A leucine at the end of a helix, flanked by an arginine and a methionine, is the landmark of this site on hydrogenase 2 maturation protease. Every complex described here is a computer model, so the binding outcomes drawn from them are predictions too.

Target: MERSMDICIIGVGNILMQDEGIGPKIAEILRKNYTFEPNIEIIDGGTLGLDLLPYIEKYKKIIIIDVVDFGKEPGFIKILRGEEIPPYLKTKLSVHHVGVQDLLEVARLMGYMPEELVLAGIQPESIDLGLDLSPTMVGKLNELIEEILKILNNWGIKCVLQSLQE

Starting minibinder, 89 residues: SIFDEEELQEILESGDFEKIGNKLLVLILLYVQKNLPEKRKEAAEDLRFVVEYFAENYGLSEEAREKKLKLLEKFEKGEDVTEEDLKVN

The predicted pose of the binder on its target:
């Protein structure tokens, strides 16, 4: 079993831009509605960009949750490991100023890559100004959460849904 | 060196010019100025080596080379880069 703080989930995205807020939204749901044994770190990465590098360096296993332009239908979910993230995603991967591809390029070159890095990506429907997720993203929340829980389970984390308190 | 030695060697051997684009260079400088200020000169020197290597071995244009070297010189002398440097270059 890894140390309780060797694992970090980072929800990335801008909550002001509709579907771009799905990463932080899922991070909040995981933090509020689940317990994890051993414990893990869950952060709202927002639009931090390069300021995420200290977290990548600090933890041995990282899950990044973000919208990704896969060129697929809205709501398409794909789980990518660090070495499996294809270069062809570079042109449309980021809907942020500093995207996950940019972050990984810097991290790799500087030797900050964790033992395991996973990108849990979902194709957005709408990224206009707005606080609400599109109906497509709302309909995919549980499926994306289940994919993340599978990863954590494979890493030896027991994930238990707790009573809703908000 | 600020770089992981194996990763640097792999990039230099691959000839992947996208990895040494202006965006990556600026991102590294932004990180160094905020988090590793004591390594400012080392970073500038390491990046200069990479830029010259690609110019010599993989056909970086003289204009692109000079632009990158000028940015590194300013950085080495203490001028900080900004996120604005990411967007147009």
């Amino acid at each position: 079993m890894e140390r309780s703080m060797d694992i970090c989930i980072i929800g990335v995205g801008n909550i002001l831009m509709q579907d771009e807020g799905i990463g932080p939204k899922i991070a909040e749901i995981l933090r509020k509605n689940y317990t994890f044994e051993p414990n893990i770190e869950i952060i709202d990465g927002g639009t931090l960009g390069l300021d995420l590098l200290p977290y990548i360096e600090k933890y041995k296993k990282i899950i990044i949750i973000d919208v990704v332009d896969f060129g697929k239908e809205p709501g398409f979910i794909k789980i990518l490991r660090g070495e499996e993230i294809p270069p062809y995603l570079k042109t449309k991967l980021s809907v942020h100023h500093v995207g996950v591809q940019d972050l990984l390029e810097v991290a790799r070159l500087m030797g900050y890559m964790p033992e395991e890095l996973v990108l849990a990506g979902i194709q957005p429907e709408s990224i206009d100004l707005g606080l609400d997720l599109s109906p497509t993203m709302v309909g995919k929340l549980n499926e994306l959460i289940e994919e993340i829980l599978k990863i954590l389970n494979n890493w030896g984390i027991k994930c238990v849904l707790q009573s809703l308190q908000e | 060196s600020i770089f992981d030695e194996e990763e640097l060697q792999e990039i230099l051997e691959s000839g992947d010019f996208e990895k040494i684009g202006n965006k990556l260079l600026v991102l590294i400088l932004l990180y160094v100025q905020k988090n590793l200020p004591e390594k400012r000169k080392e970073a500038a020197e390491d990046l200069r080596f990479v830029v010259e290597y690609f110019a010599e071995n993989y056909g970086l244009s003289e204009e692109a080379r000079e632009k990158k070297l000028k940015l590194l010189e300013k950085f080495e002398k203490g001028e900080d880069v900004t996120e604005e440097d990411l967007k147009v270059n």

That leucine is the target's L109, and the binder starts with F3, D4 and I11 against it. From the binder's second helix, L24, L27, I28, L30 and Y31 cover a largely hydrophobic patch that includes target L50, L53, V106 and M110. Binder K23 and K34 form salt bridges with target D102 and D51, respectively.

The first mutant, D4Q, is expected to reduce affinity relative to the start. In the binder's opening loop, either residue makes a backbone-to-backbone hydrogen bond with target L109 and rests against G111. The contacts don't explain the loss.

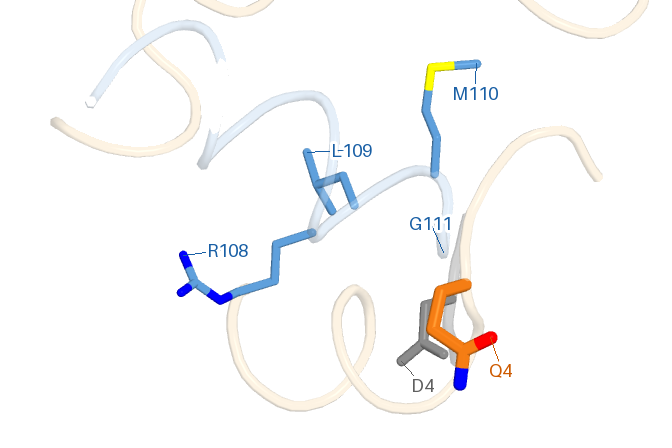
D4Q, with the old side chain gray, the new one orange, and target R108, L109, M110 and G111 blue. Only one of the repeated predictions is pictured each time, with dashes for its possible hydrogen bonds; the text goes by what most predictions agree on, which may be fewer bonds.

Combining E7F, K19R and K23H also lowers predicted affinity. In the first helix, F7 adds target L109 to the existing R108 contact, while loop residue R19 newly reaches target P87 and pairs with E105. H23 hydrogen-bonds to target D102 but gives up lysine's salt bridge there and its bond to the H97 backbone. Binder L24 and I28 also leave target V106. Losing the charge at 23 may be the cost, but no edit is isolated.

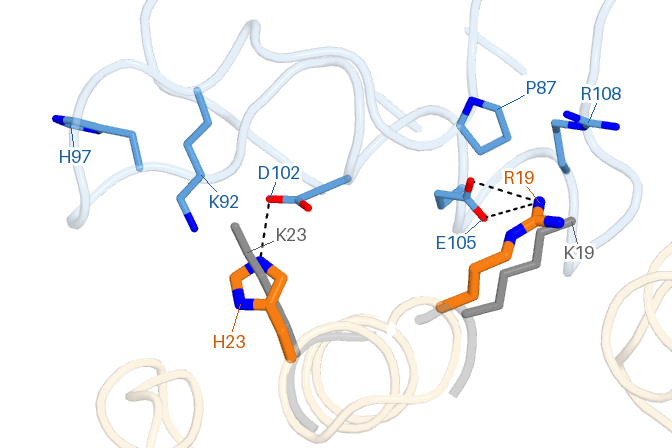
K23H and K19R near target P87, H97, D102 and E105.

D4T, E7D and L86V together are expected to reduce affinity sharply. Binder D4 and E7 ordinarily meet the target around R108 to G111, whereas L86, in the fifth helix, has no stable partner. The mutant cannot be placed reliably, leaving no new contacts to interpret.

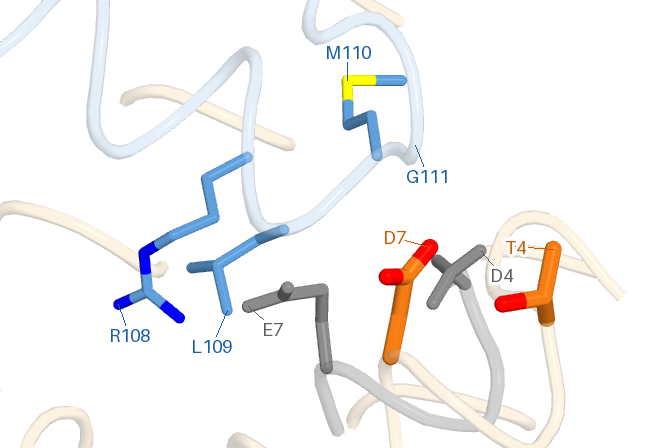
E7D and D4T beside target R108, L109, M110 and G111.

With L8I, D16S and L27K, predicted affinity falls steeply, and no dependable binding arrangement emerges. Binder L8 only grazes target L109 and D16 has no lasting contact, but L27 sits among target L50, D102 and V106. Burying a charge there is a plausible culprit, though the other edits may contribute.

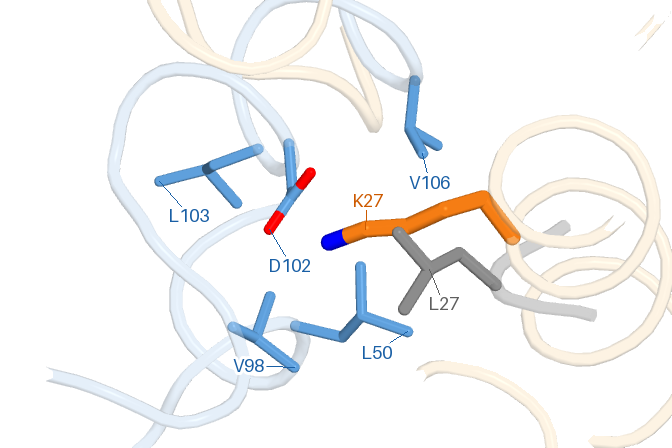
L27K overlaid on the earlier design's pose, among target L50, V98, D102 and V106.

The mutant carrying E7D, K19R and L30V is expected to reduce affinity. The shorter D7 and V30 still touch target R108 and L50, respectively. R19 gains a salt bridge to target E105 but also approaches the positive R108. Repulsion or thinner packing could outweigh the new bridge.

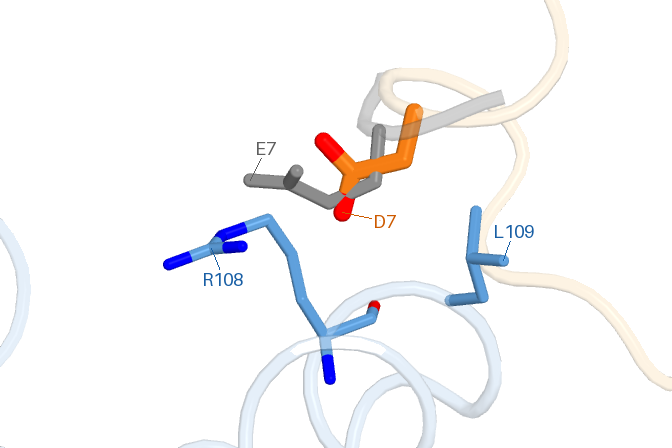
E7D next to target R108 and L109.

E7V alone is expected to enhance affinity, and it becomes the running best. Where glutamate leans on target R108, valine contacts both R108 and L109, and binder E83 gains a hydrogen bond to target H96. A compact nonpolar group probably suits the leucine and the hydrocarbon stem of the arginine. F7 reached the same residues earlier, but its companion edits obscure its effect.

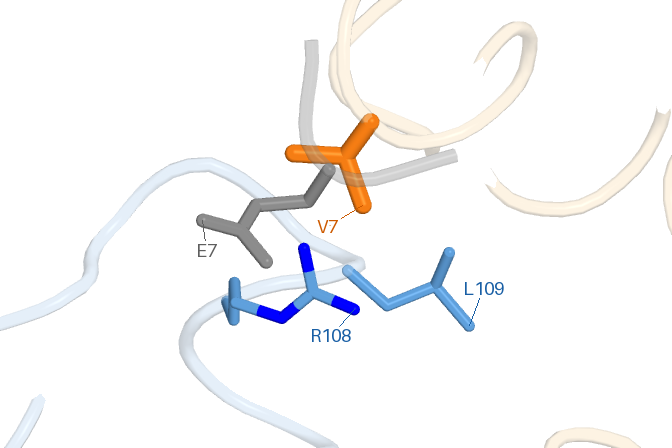
E7V with target R108 and L109.

On that new background, V7Y with I28W brings a large predicted loss of affinity. V7 lies against target R108 and L109, and I28 just brushes V106 and L109. The aromatic replacements may be too bulky, but the mutant's placement is too uncertain to tell.

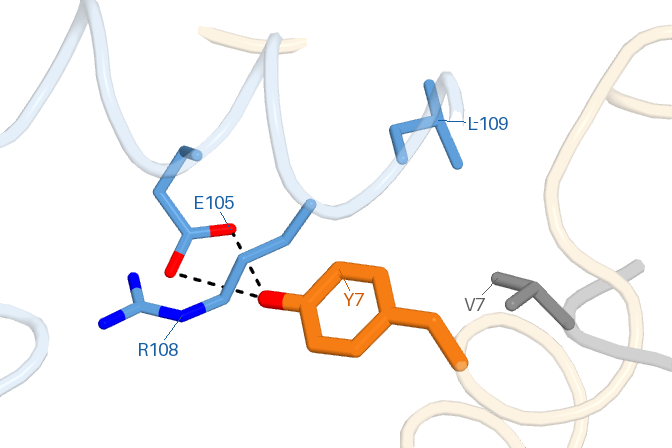
V7Y near target E105, R108 and L109.

F3D plus Y31R is expected to reduce affinity greatly. The edits remove the ring that covers target L109 and the one nestled among target L53, M110 and Y112. Charged groups seem poor substitutes on such nonpolar surfaces, although no trustworthy complex is available to show where they go.

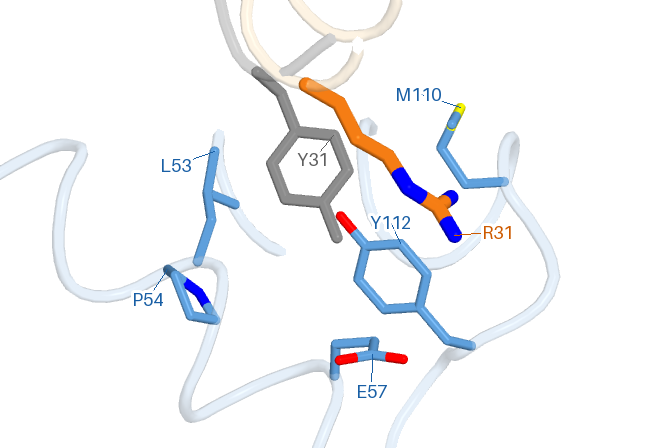
Y31R superimposed on the earlier design's pose, with target L53, E57, M110 and Y112.

Pairing I2D with K23F likewise cuts predicted affinity heavily, leaving the binder without a clear position. In the running best, I2 touches target M110, while K23 bonds to target D102 and the H97 backbone. Phenylalanine can supply neither polar interaction, which again suggests a role for the lysine without isolating it.

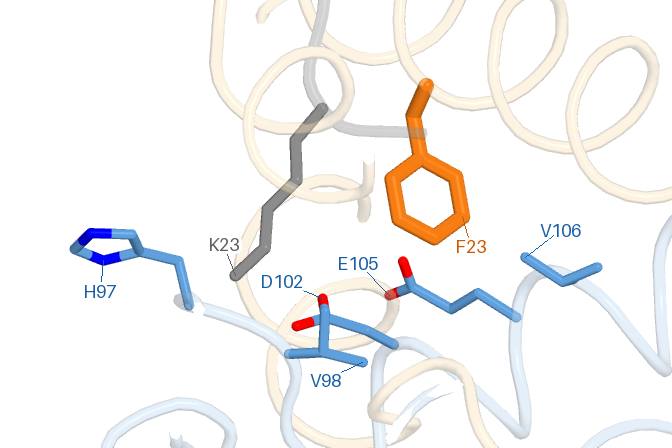
K23F placed on the earlier design's pose, near target H97, V98 and D102.

L24F and N35Y, both in the second helix, are expected to enhance affinity and join E7V in the running best. Position 24 shifts from target E105 and V106 to D102 and E105. Where N35 hardly reaches target P54, tyrosine lies against it and hydrogen-bonds to D51, apparently using both ring and hydroxyl. Elsewhere, binder I11 meets target L109, binder K19 pairs with target E105, and binder L86 touches target V98. The gain belongs to the two edits jointly.

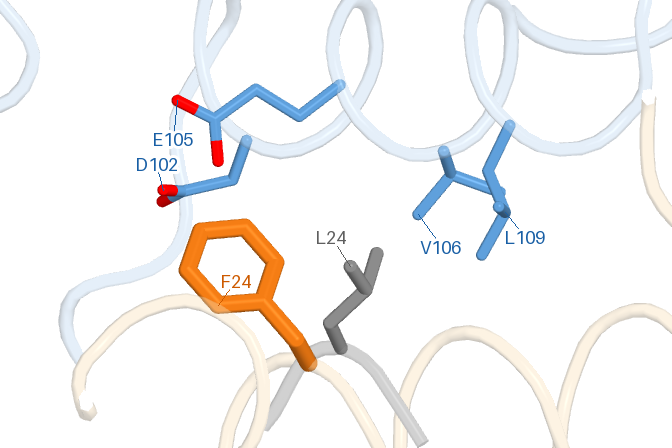
L24F among target D102, E105, V106 and L109.

For F3E, the prediction is a severe drop in affinity. F3 at this stage covers target L109 and M110, and the glutamate mutant has no reliable placement. As a single edit, it is more direct evidence that an acid is unwelcome at this loop position.

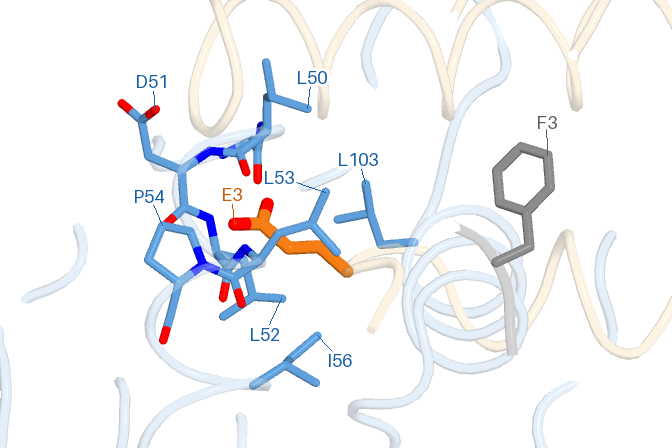
F3E laid over the earlier design's pose, with target L50, D51, L53 and P54.

K19A is expected to reduce affinity. Alanine loses the salt bridge to target E105 and finds no replacement. Other contacts go too, including binder F3 with target M110 and the hydrogen bond from binder Y31 to target Y112, so the cost may extend beyond the missing charge.

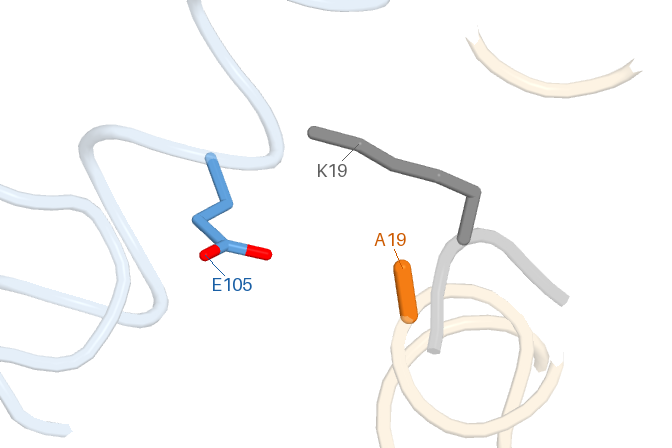
K19A opposite target E105.

Making F3R, I11L and K87M together lowers predicted affinity drastically, and the complex is poorly defined. Beforehand, F3 and I11 both contact target L109, and K87 rests on target H96. The edits cannot be separated, but the result fits the other mutants that put a charge at position 3.

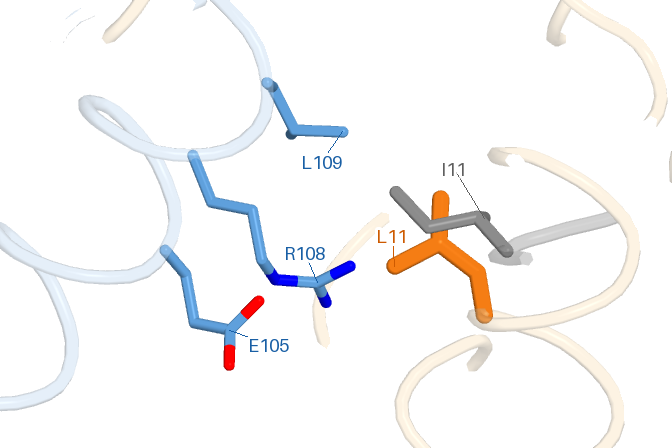
I11L alongside target E105, R108 and L109.

L30I leaves expected affinity essentially unchanged and is not carried forward. Isoleucine sits more firmly on target L50 than leucine does, and binder F24 and I28 gain hydrophobic contacts. Meanwhile binder I2 and F3 lose target M110, and binder I11 loses target L109, so the changes may cancel.

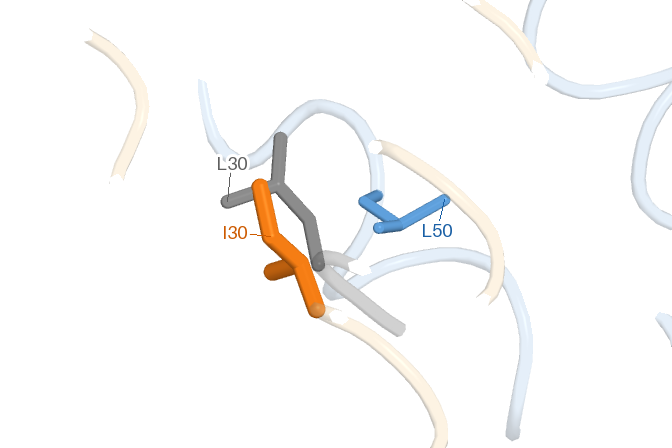
L30I beside target L50.

L27Y, K39R and L47F together are expected to enhance affinity, and all three enter the running best. Tyrosine keeps leucine's current contacts with target V98 and V106 and adds L50 and D102. Positions 39, in a loop, and 47, in the third helix, have no persistent target contact before or after. That makes Y27 the likeliest contributor, though effects on the fold are possible. Binder I20 and F24 now reach target L109, while binder I2 and F3 lose their contacts in that area.

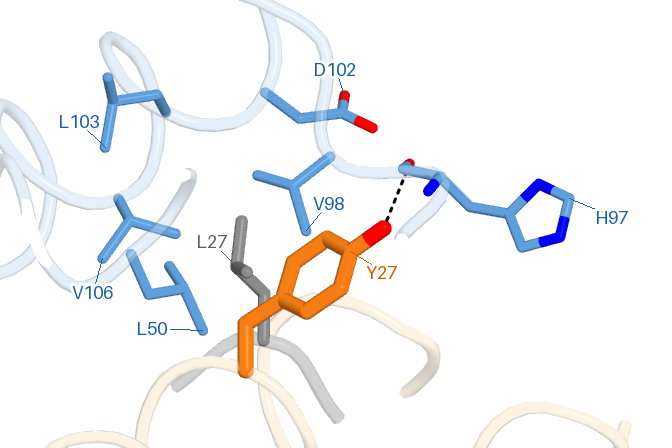
L27Y surrounded by target L50, V98, D102 and V106.

D4V is expected to reduce affinity by a wide margin, with no credible complex to inspect. D4 hydrogen-bonds to target L109 through its backbone and touches G111. Valine has the same backbone atoms, so perhaps aspartate favors a loop shape that glutamine supports less well and branched valine or threonine supports poorly.

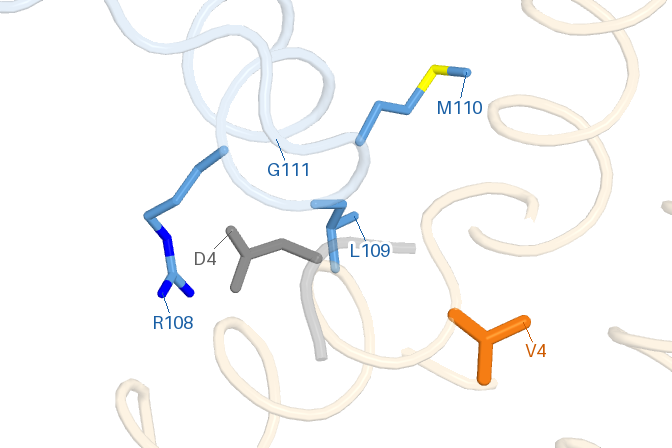
D4V mapped onto the earlier design's pose, by target R108, L109, M110 and G111.

Y35I weakens predicted binding. Isoleucine cannot make tyrosine's hydrogen bond to target D51 and only skims D51 and P54, while binder L30 slips off target L50. This isolates position 35 and suggests that tyrosine's reach and hydroxyl are useful there.

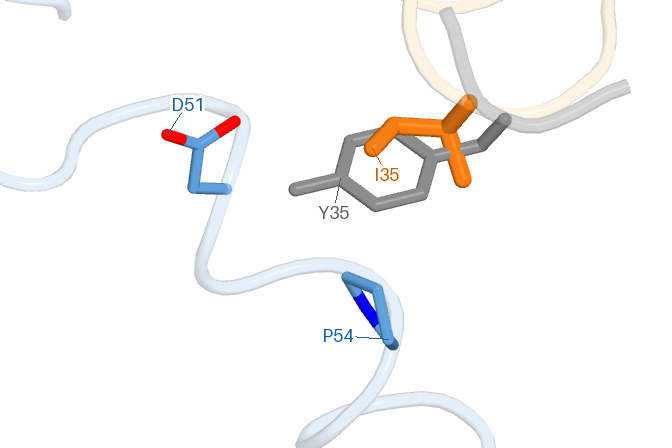
Y35I facing target D51 and P54.

The best design overall carries E7V, L24F, L27Y, N35Y, K39R and L47F, which together are expected to enhance affinity greatly over the start. Its interface is modelled with confidence.

Final sequence: SIFDEEVLQEILESGDFEKIGNKFLVYILLYVQKYLPERRKEAAEDFRFVVEYFAENYGLSEEAREKKLKLLEKFEKGEDVTEEDLKVN

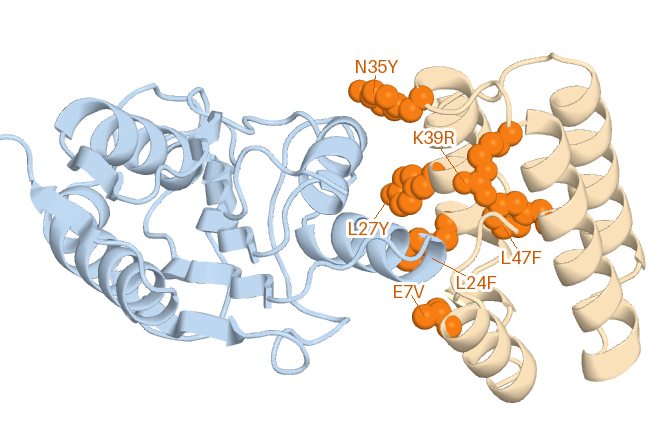
The final complex, with the target pale blue, the binder pale orange and side chains that differ from the start as orange spheres.

For this target, the predictions favor a helix with an aromatic face. Binder F24 spans target D102, E105, V106 and L109, binder Y27 fits among target L50, V98, D102 and V106, and binder Y31 covers target L53, P54, M110 and Y112. Aliphatic I28 and L30 complete that face, and Y35 extends it to target D51 and P54. Around it, the models favor complementary charges: binder K23 with target D102, binder K34 with target D51, and binder E10 with target R108. Lysine is also preferred to alanine at 19, although its salt bridge is not a steady feature of the final interface.

Near target L109, the predictions favor aspartate at binder position 4 and a small hydrophobic residue at 7. They disfavor a charge at 3, even though F3 ends up without a steady contact, as well as replacing D4 or trading Y35 for isoleucine. On the weaker evidence of combined edits, they also argue against positive charges at 27 and 31, removing the lysine at 23, and placing large aromatics at both 7 and 28.